# Substitutions in a nanobody designed against a STAS/SEC14 domain protein

The target is a STAS/SEC14 domain-containing protein from an Eisenbacteria bacterium.

Target sequence: MPVTYALVGPLLKLDLEGHYRPKDIVAQFLAGLADPSCPNRVALLLDVTRSESLETRAPHEIRRIAQFLGPYHARIGGRCAVVARTDVHFGLSKMGSVYSEAVGVRAAVFRDCKSALDWLGVQSEV

Starting nanobody (the binder): QVQLQESGGGLVQAGGSLRLSCAASGRTFSNLAIGWFRQAPGKEREFVAAIYVDVGITKYVDSVKGRFTISRDNSKNTVYLEMNSLKPEDTAVYYCGAGNQKYFNLRGPFKPDYWGQGTQVTVSS

A model of the two together, with the target as the first chain:
């Protein structure tokens, strides 16, 4: 599947890989939150490093995805971390972070998972 | 399918160090949780440490915390267990185990679907 989720302790991690549609992101996010193993509050991380679809998104599509999180701000602790490798992915993710602020979700973009986990307050060792 | 190959076992004096390696092949390495288990003669196999390879989140059994470090090298599809301050009680056959982990439960048991052949670690006093 091009979009998948994993529950890793308090972390809900979405992997956006290859070619997918915006609705695939929404579907997997909702499936993760509905998972019986999902805690009441998650640290949300989106990994777009292997995406082949993000760079082809129109701005209104990015806004729609970013603003979808608004109703779920309590479930995600009001924050979303994005991990992006290329400058294009990083820039488009920063655009999304601006749109998410309008719905009360603080998004931050990182070049690596360690920095994202630190920002989310997720321990790398248990 | 995932195939696991352990290496690095051997004989060491108490207080010494060893590094075990677990090379994984078959499935995408980043989608795995990989861990180490050990079995001493006459005892059940017990969990030692595990890592969710993608993000590097780890867990350990209490008896090895501060002495053992699990890590990964994605370029080599390999997980390592660095064992320091070894004690005779650490003597066992060490097994690498892996699962395709949609869930990495930090408090629950790690239950691998795939196992390596084991490598002997002997710590002399």

The site comprised the target's Tyr5–Glu17 stretch, mostly strand, along with helix residue Leu117, the loop around Asp35 and the C-terminal tail. The binder's CDR3 ran beside target Tyr5–Gly9, while CDR2 reached Leu11, Lys13, Leu117 and the tail. Numbering is sequential along each chain, with no antibody scheme applied.

All structures here were computed, so every binding effect is a prediction rather than a measurement.

## Gly99Arg

This design was a better predicted binder than the start and became the running best. Neither glycine nor arginine at this CDR3 position touched the target consistently. Nearby, binder Ile57 traded target Val8 for Ser124. Replacing glycine may have restrained the loop, but the contacts did not explain the gain.

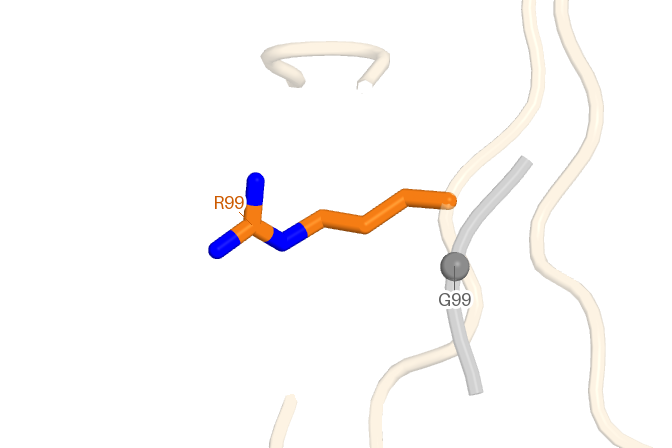
Gly99Arg, with the old side chain gray and the new one orange; target residues are blue in the close-ups, but none is near enough to appear here. Dashes in these pictures mark polar contacts in a single prediction; the text counts only contacts that most of the models share.

## Ile57Thr + Tyr103Ile

The pair was computed to be unfavorable, and the complex could not be modeled reliably. In CDR2, Ile57 had rested against target Ser124. In CDR3, Tyr103 had lain against target Leu7 and Asp35, hydrogen bonding to the latter. Isoleucine cannot make that bond and threonine offers less nonpolar surface, so either substitution could have been responsible.

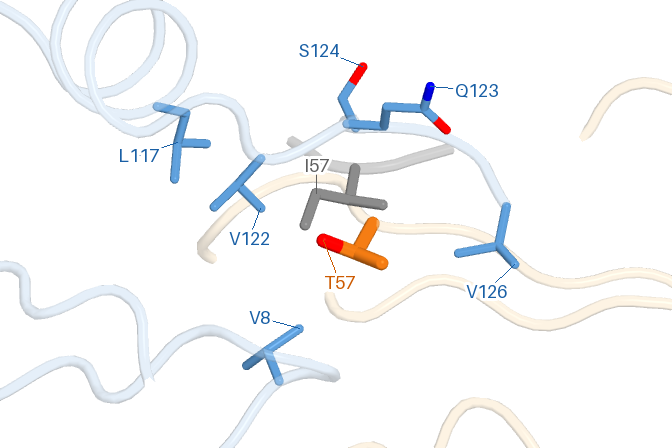
Ile57Thr, with target Val8, Leu117 and Val122–Ser124.

## Tyr52His + Asp54Ser

These CDR2 substitutions gave a large predicted gain and were carried forward. His52 kept the tyrosine's contact with target Val8. Asp54 had formed a salt bridge with target Lys13 but also sat near the like-charged Asp15, whereas Ser54 only grazed the target. Meanwhile, binder Ser30 in CDR1 picked up contacts with target Lys13, Asp15 and Glu17.

Removing a carboxylate beside an acidic patch may have been worth more than the salt bridge, although neither substitution was tested alone.

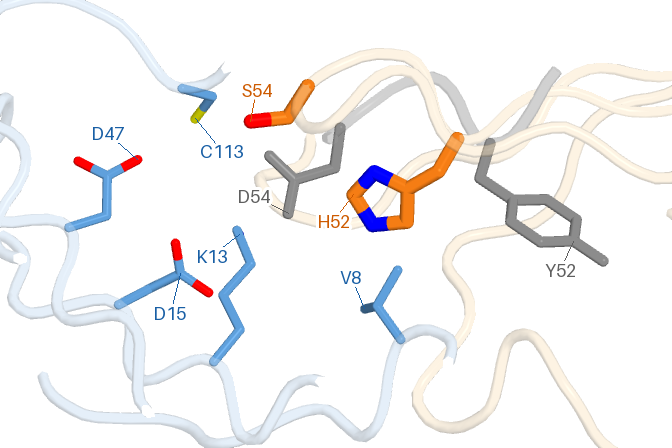
Tyr52His + Asp54Ser, with target Val8, Lys13, Asp15, Asp47 and Cys113.

## Thr58Asp + Phe104Tyr

This design was expected to be a much weaker binder, and no trustworthy pose emerged. Both original residues had paired backbone to backbone with the target: CDR2 Thr58 with Ser124 and Val126, and CDR3 Phe104 with Leu7 and Gly9. The phenyl ring had also covered target Val8. Aspartate could have repelled target Glu125, or the added hydroxyl could have fitted badly.

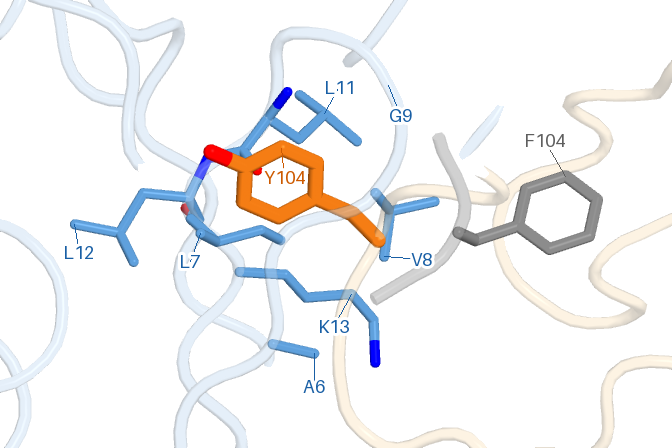
Phe104Tyr laid onto the earlier pose, with target Ala6–Gly9 and Leu11–Lys13.

## Phe104Pro

Proline caused a large predicted loss. The binder adopted a different pose, in which Pro104 touched target Val8, Leu11, Leu117 and Val122 but made neither of the old backbone bonds. Proline has no amide hydrogen to donate, which probably prevented the strand-like pairing.

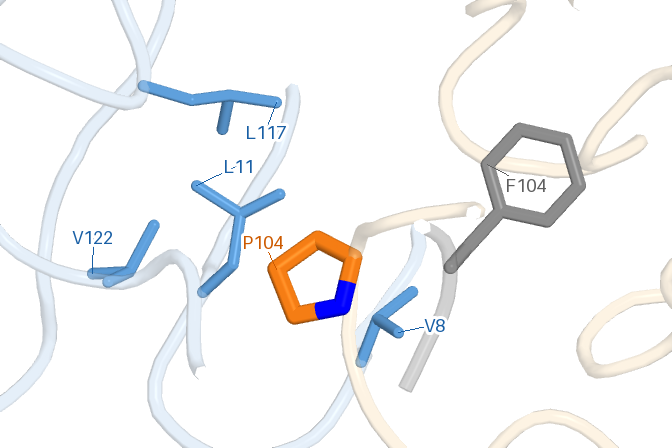
Phe104Pro, with the old binder laid onto the new pose beside target Val8, Leu11, Leu117 and Val122.

## Phe104Tyr + Asn105His

The result was a far poorer predicted binder whose placement was uncertain. In CDR3, Asn105 had only brushed target Gly9 and Val126, so it had little contact to lose. Suspicion fell more on the tyrosine, though this pair could not separate the two.

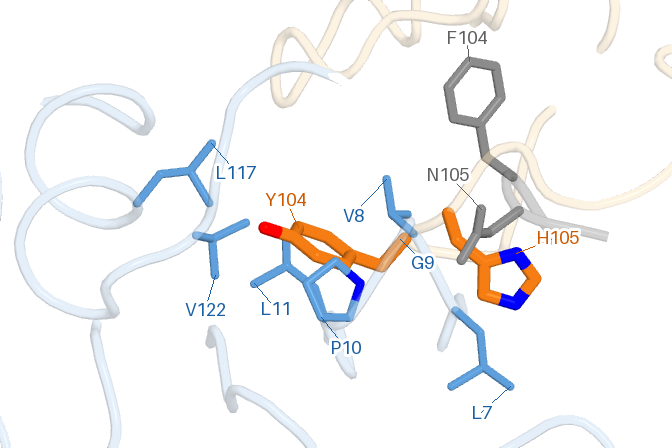
Phe104Tyr + Asn105His laid onto the earlier pose, with target Leu7–Leu11, Leu117 and Val122.

## Phe104Tyr

Alone, this substitution was computed to be strongly unfavorable, again without a dependable pose. One added hydroxyl was therefore enough to account for both earlier losses involving it. The ring's place beside target Val8 may offer no room or partner for a polar tip.

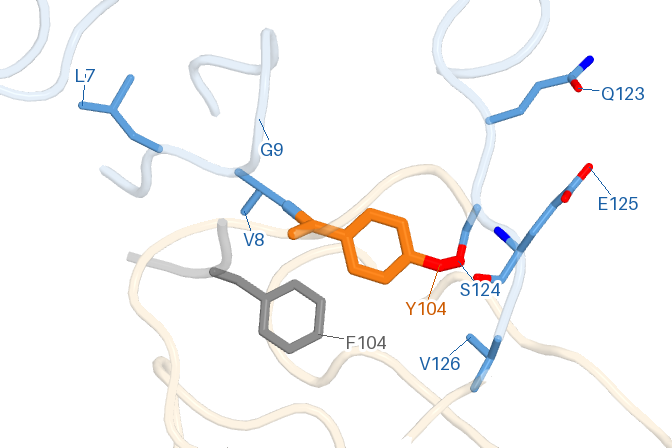
Phe104Tyr, with target Leu7–Gly9 and Gln123–Val126.

## Ser30Pro + Tyr103Phe

A large predicted loss followed, and the binding mode was unresolved. Binder Ser30 had hydrogen bonded to target Glu17 and Arg50, and through its backbone to Lys13. Binder Tyr103 had bonded to target Asp35. Both substitutions removed a hydroxyl, and proline also constrains the backbone, so there were plausible costs at both positions.

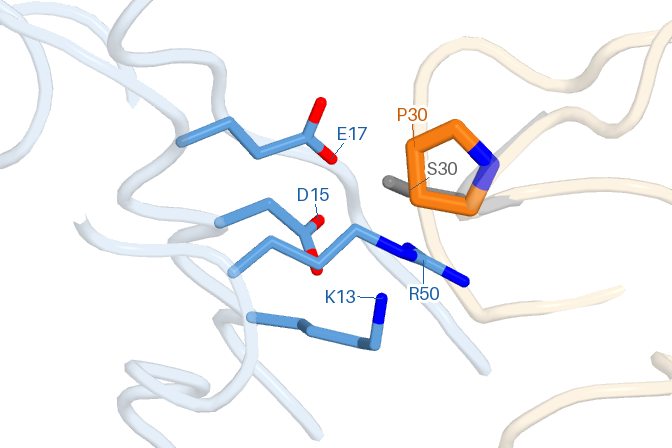
Ser30Pro laid onto the earlier pose, with target Lys13, Asp15, Glu17 and Arg50.

## Ile57Thr + Lys102Asp

This combination was expected to bind much more weakly and could not be placed with confidence. Binder Ile57 had touched target Val8, Ser124 and Val126. Lys102 in CDR3 had lain along target Tyr5, hydrogen bonded to it and paired with the Leu7 backbone. A short, acidic aspartate would struggle to replace that long side chain, but the threonine may also have contributed.

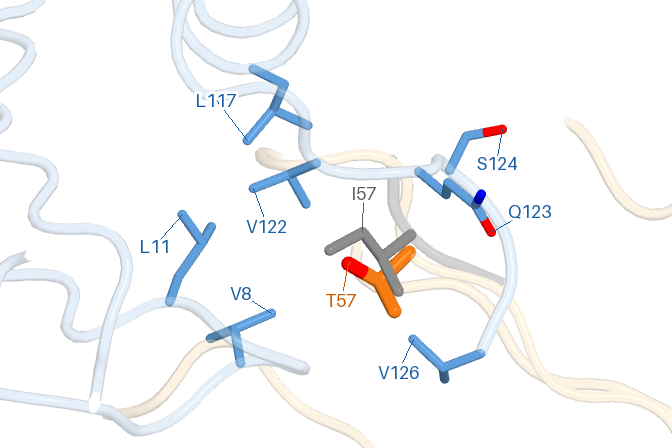
Ile57Thr laid onto the earlier pose, with target Val8, Leu11, Leu117 and Val122–Val126.

## Thr58Arg + Phe104Trp

This design was a poorer predicted binder. Binder Arg58 kept the backbone pairing with the target's tail and added contact with Glu125, while Trp104 preserved the phenylalanine's contacts. However, binder Ser30 lost its hold on target Lys13, Asp15 and Glu17. The larger ring may have nudged the binder, although its effect was not isolated.

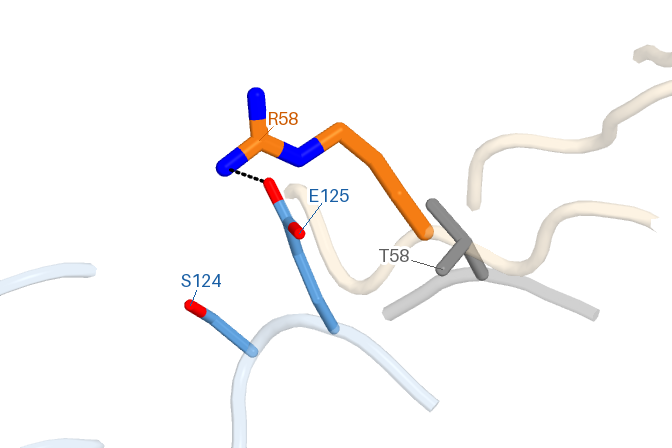
Thr58Arg, with target Ser124 and Glu125.

## Thr58Arg + Leu106Tyr

The pair produced a predicted gain and became the running best. In CDR3, Leu106 had made no lasting contact. Tyr106 lay against target Gly9, Pro10, Gln123, Glu125 and Val126, and hydrogen bonded to the Gln123 backbone. Binder Arg58 lost the backbone bond to target Val126 but bonded to Ser124 and rested against Glu125.

The tyrosine seemed to bridge the target's loop and tail, and arginine's charge plausibly suited the acidic tail, so the credit could not be divided.

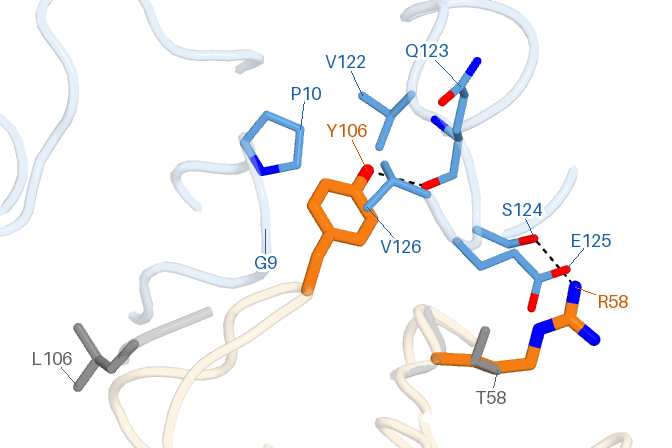
Thr58Arg + Leu106Tyr, with the old binder laid onto the new pose beside target Gly9, Pro10 and Val122–Val126.

## Asn31Glu + Arg58His

These substitutions were computed to be highly unfavorable. In CDR1, Asn31 had hydrogen bonded to target Lys13 and Asp15. Glu31 lost both bonds and sat near the like-charged Glu17, and binder Ser30 lost its contacts with those three target residues. Because His58 still paired with the tail, repulsion at CDR1 was the likelier cause.

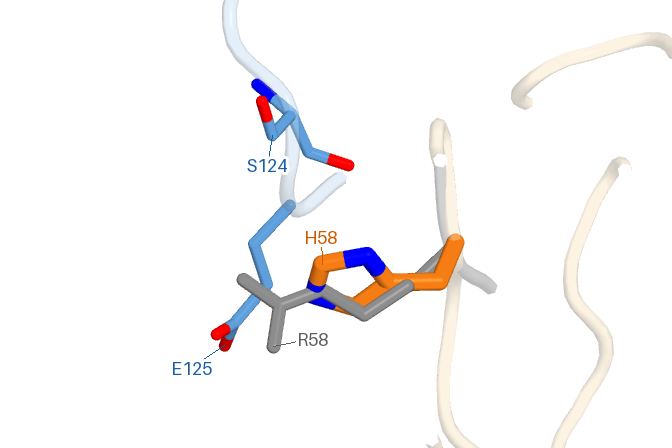
Arg58His, with target Ser124 and Glu125.

## Val55Leu

Leucine made a much poorer predicted binder. In CDR2, Val55 had nestled among target Val8, Leu11, Lys13 and Leu117. Leu55 kept the first three, while binder Ile57 took up contact with Leu117. Binder Ser30 again disengaged from target Lys13, Asp15 and Glu17, suggesting that the longer side chain altered the binder's seating in this design.

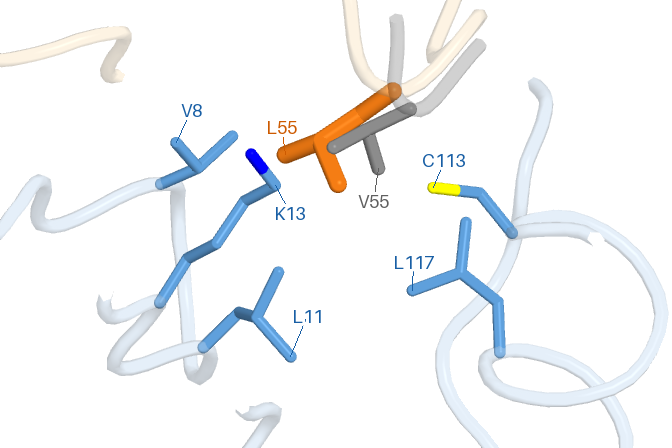
Val55Leu, with target Val8, Leu11, Lys13, Cys113 and Leu117.

## Val55Leu + Asn105Gly

Predicted binding was essentially unchanged, and the running best stayed in place. This time binder Leu55 retained all the valine's contacts and added target Cys113, and the Ser30 contacts survived. Gly105, like the asparagine, only skimmed the target. Leucine could evidently fit, perhaps because a more flexible CDR3 absorbed the adjustment.

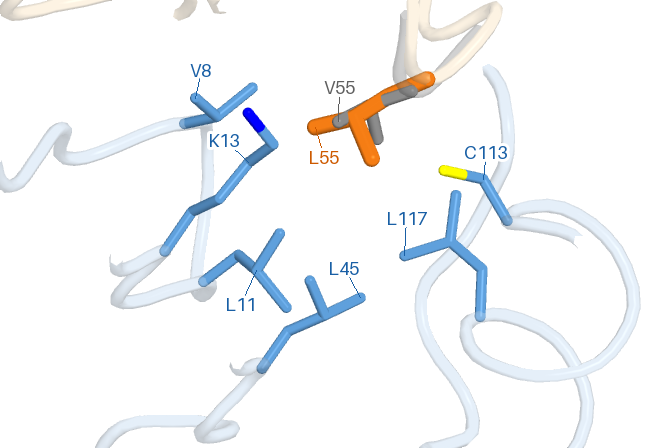
Val55Leu, with target Val8, Leu11, Lys13, Leu45, Cys113 and Leu117.

## Asn105Gly

Glycine alone was computed to be neutral and was not kept. Position 105 remained marginal, grazing target Gly9 and now Val126. Binder Ile57 gained target Leu117, while Val55 lost Val8. With no benefit of its own, glycine had apparently offset the leucine in the previous design through an indirect effect.

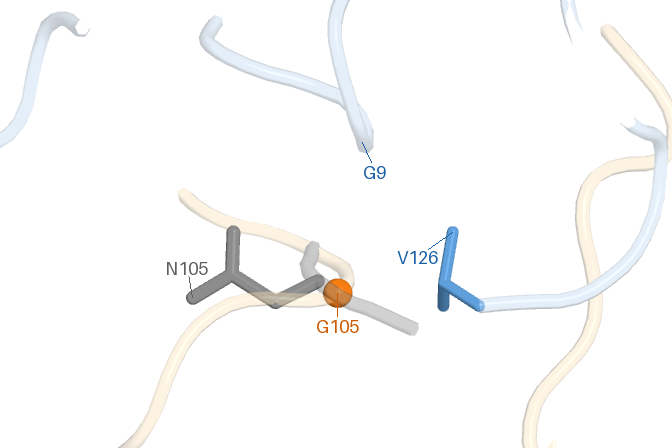
Asn105Gly, with target Gly9 and Val126.

## Phe104Tyr + Tyr106Asp

This design was expected to be a far weaker binder. The pose shifted, and binder Tyr104 kept its backbone bond to target Leu7 but lost the one to Gly9. Asp106 gave up the tyrosine's tail contacts and moved to target Leu7–Gly9, while the Ser30 contacts with Lys13, Asp15 and Glu17 disappeared. Since Phe104Tyr had already been costly alone, the aspartate's share was unclear.

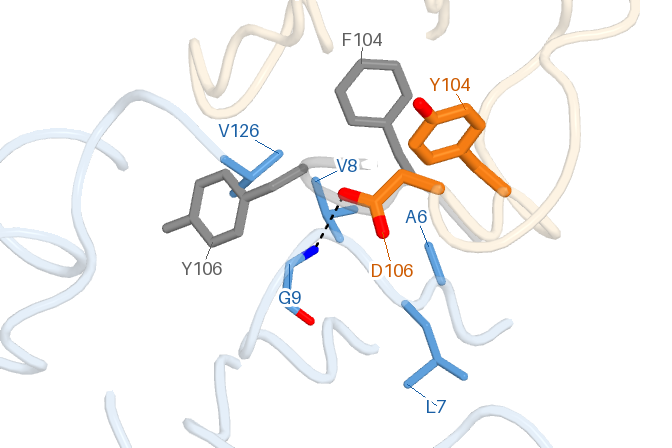
Phe104Tyr + Tyr106Asp, with the old binder laid onto the new pose beside target Ala6–Gly9 and Val126.

## The resulting design

The overall best carried Tyr52His + Asp54Ser + Thr58Arg + Gly99Arg + Leu106Tyr. It was a far better predicted binder than the start, with a confidently modeled interface.

Final sequence: QVQLQESGGGLVQAGGSLRLSCAASGRTFSNLAIGWFRQAPGKEREFVAAIHVSVGIRKYVDSVKGRFTISRDNSKNTVYLEMNSLKPEDTAVYYCGARNQKYFNYRGPFKPDYWGQGTQVTVSS

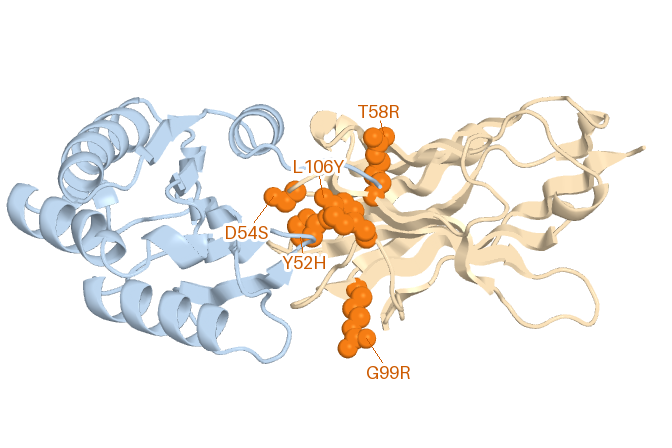
The final complex, with the target pale blue, the binder pale orange and the substituted side chains as orange spheres.

## What this target wants from a binder

The predictions favored backbone pairing in two places: binder 102 and 104 with target Leu7 and Gly9, and binder 58 with the tail. Phenylalanine was the preferred residue at 104, where every design with tyrosine, tryptophan or proline fared worse. Lys102 and Tyr103 supplied hydrogen bonds to target Tyr5 and Asp35, though neither was changed alone.

Around target Val8, Leu11 and Leu117, the models favored nonpolar Val55 and Ile57, with His52 alongside. Leucine at 55 was tolerated only with Gly105. At the tail, they favored Arg58 together with the broad, hydrogen-bonding Tyr106. Arg99 helped without steady contact.

Near target Lys13, Asp15 and Glu17, the predictions favored small, neutral, polar residues at binder 30, 31 and 54. Every design that lost the Ser30 contacts was a poorer predicted binder. So was every design that added an acidic residue, always alongside another substitution, which makes carboxylates near the target's acidic patch and tail worth avoiding.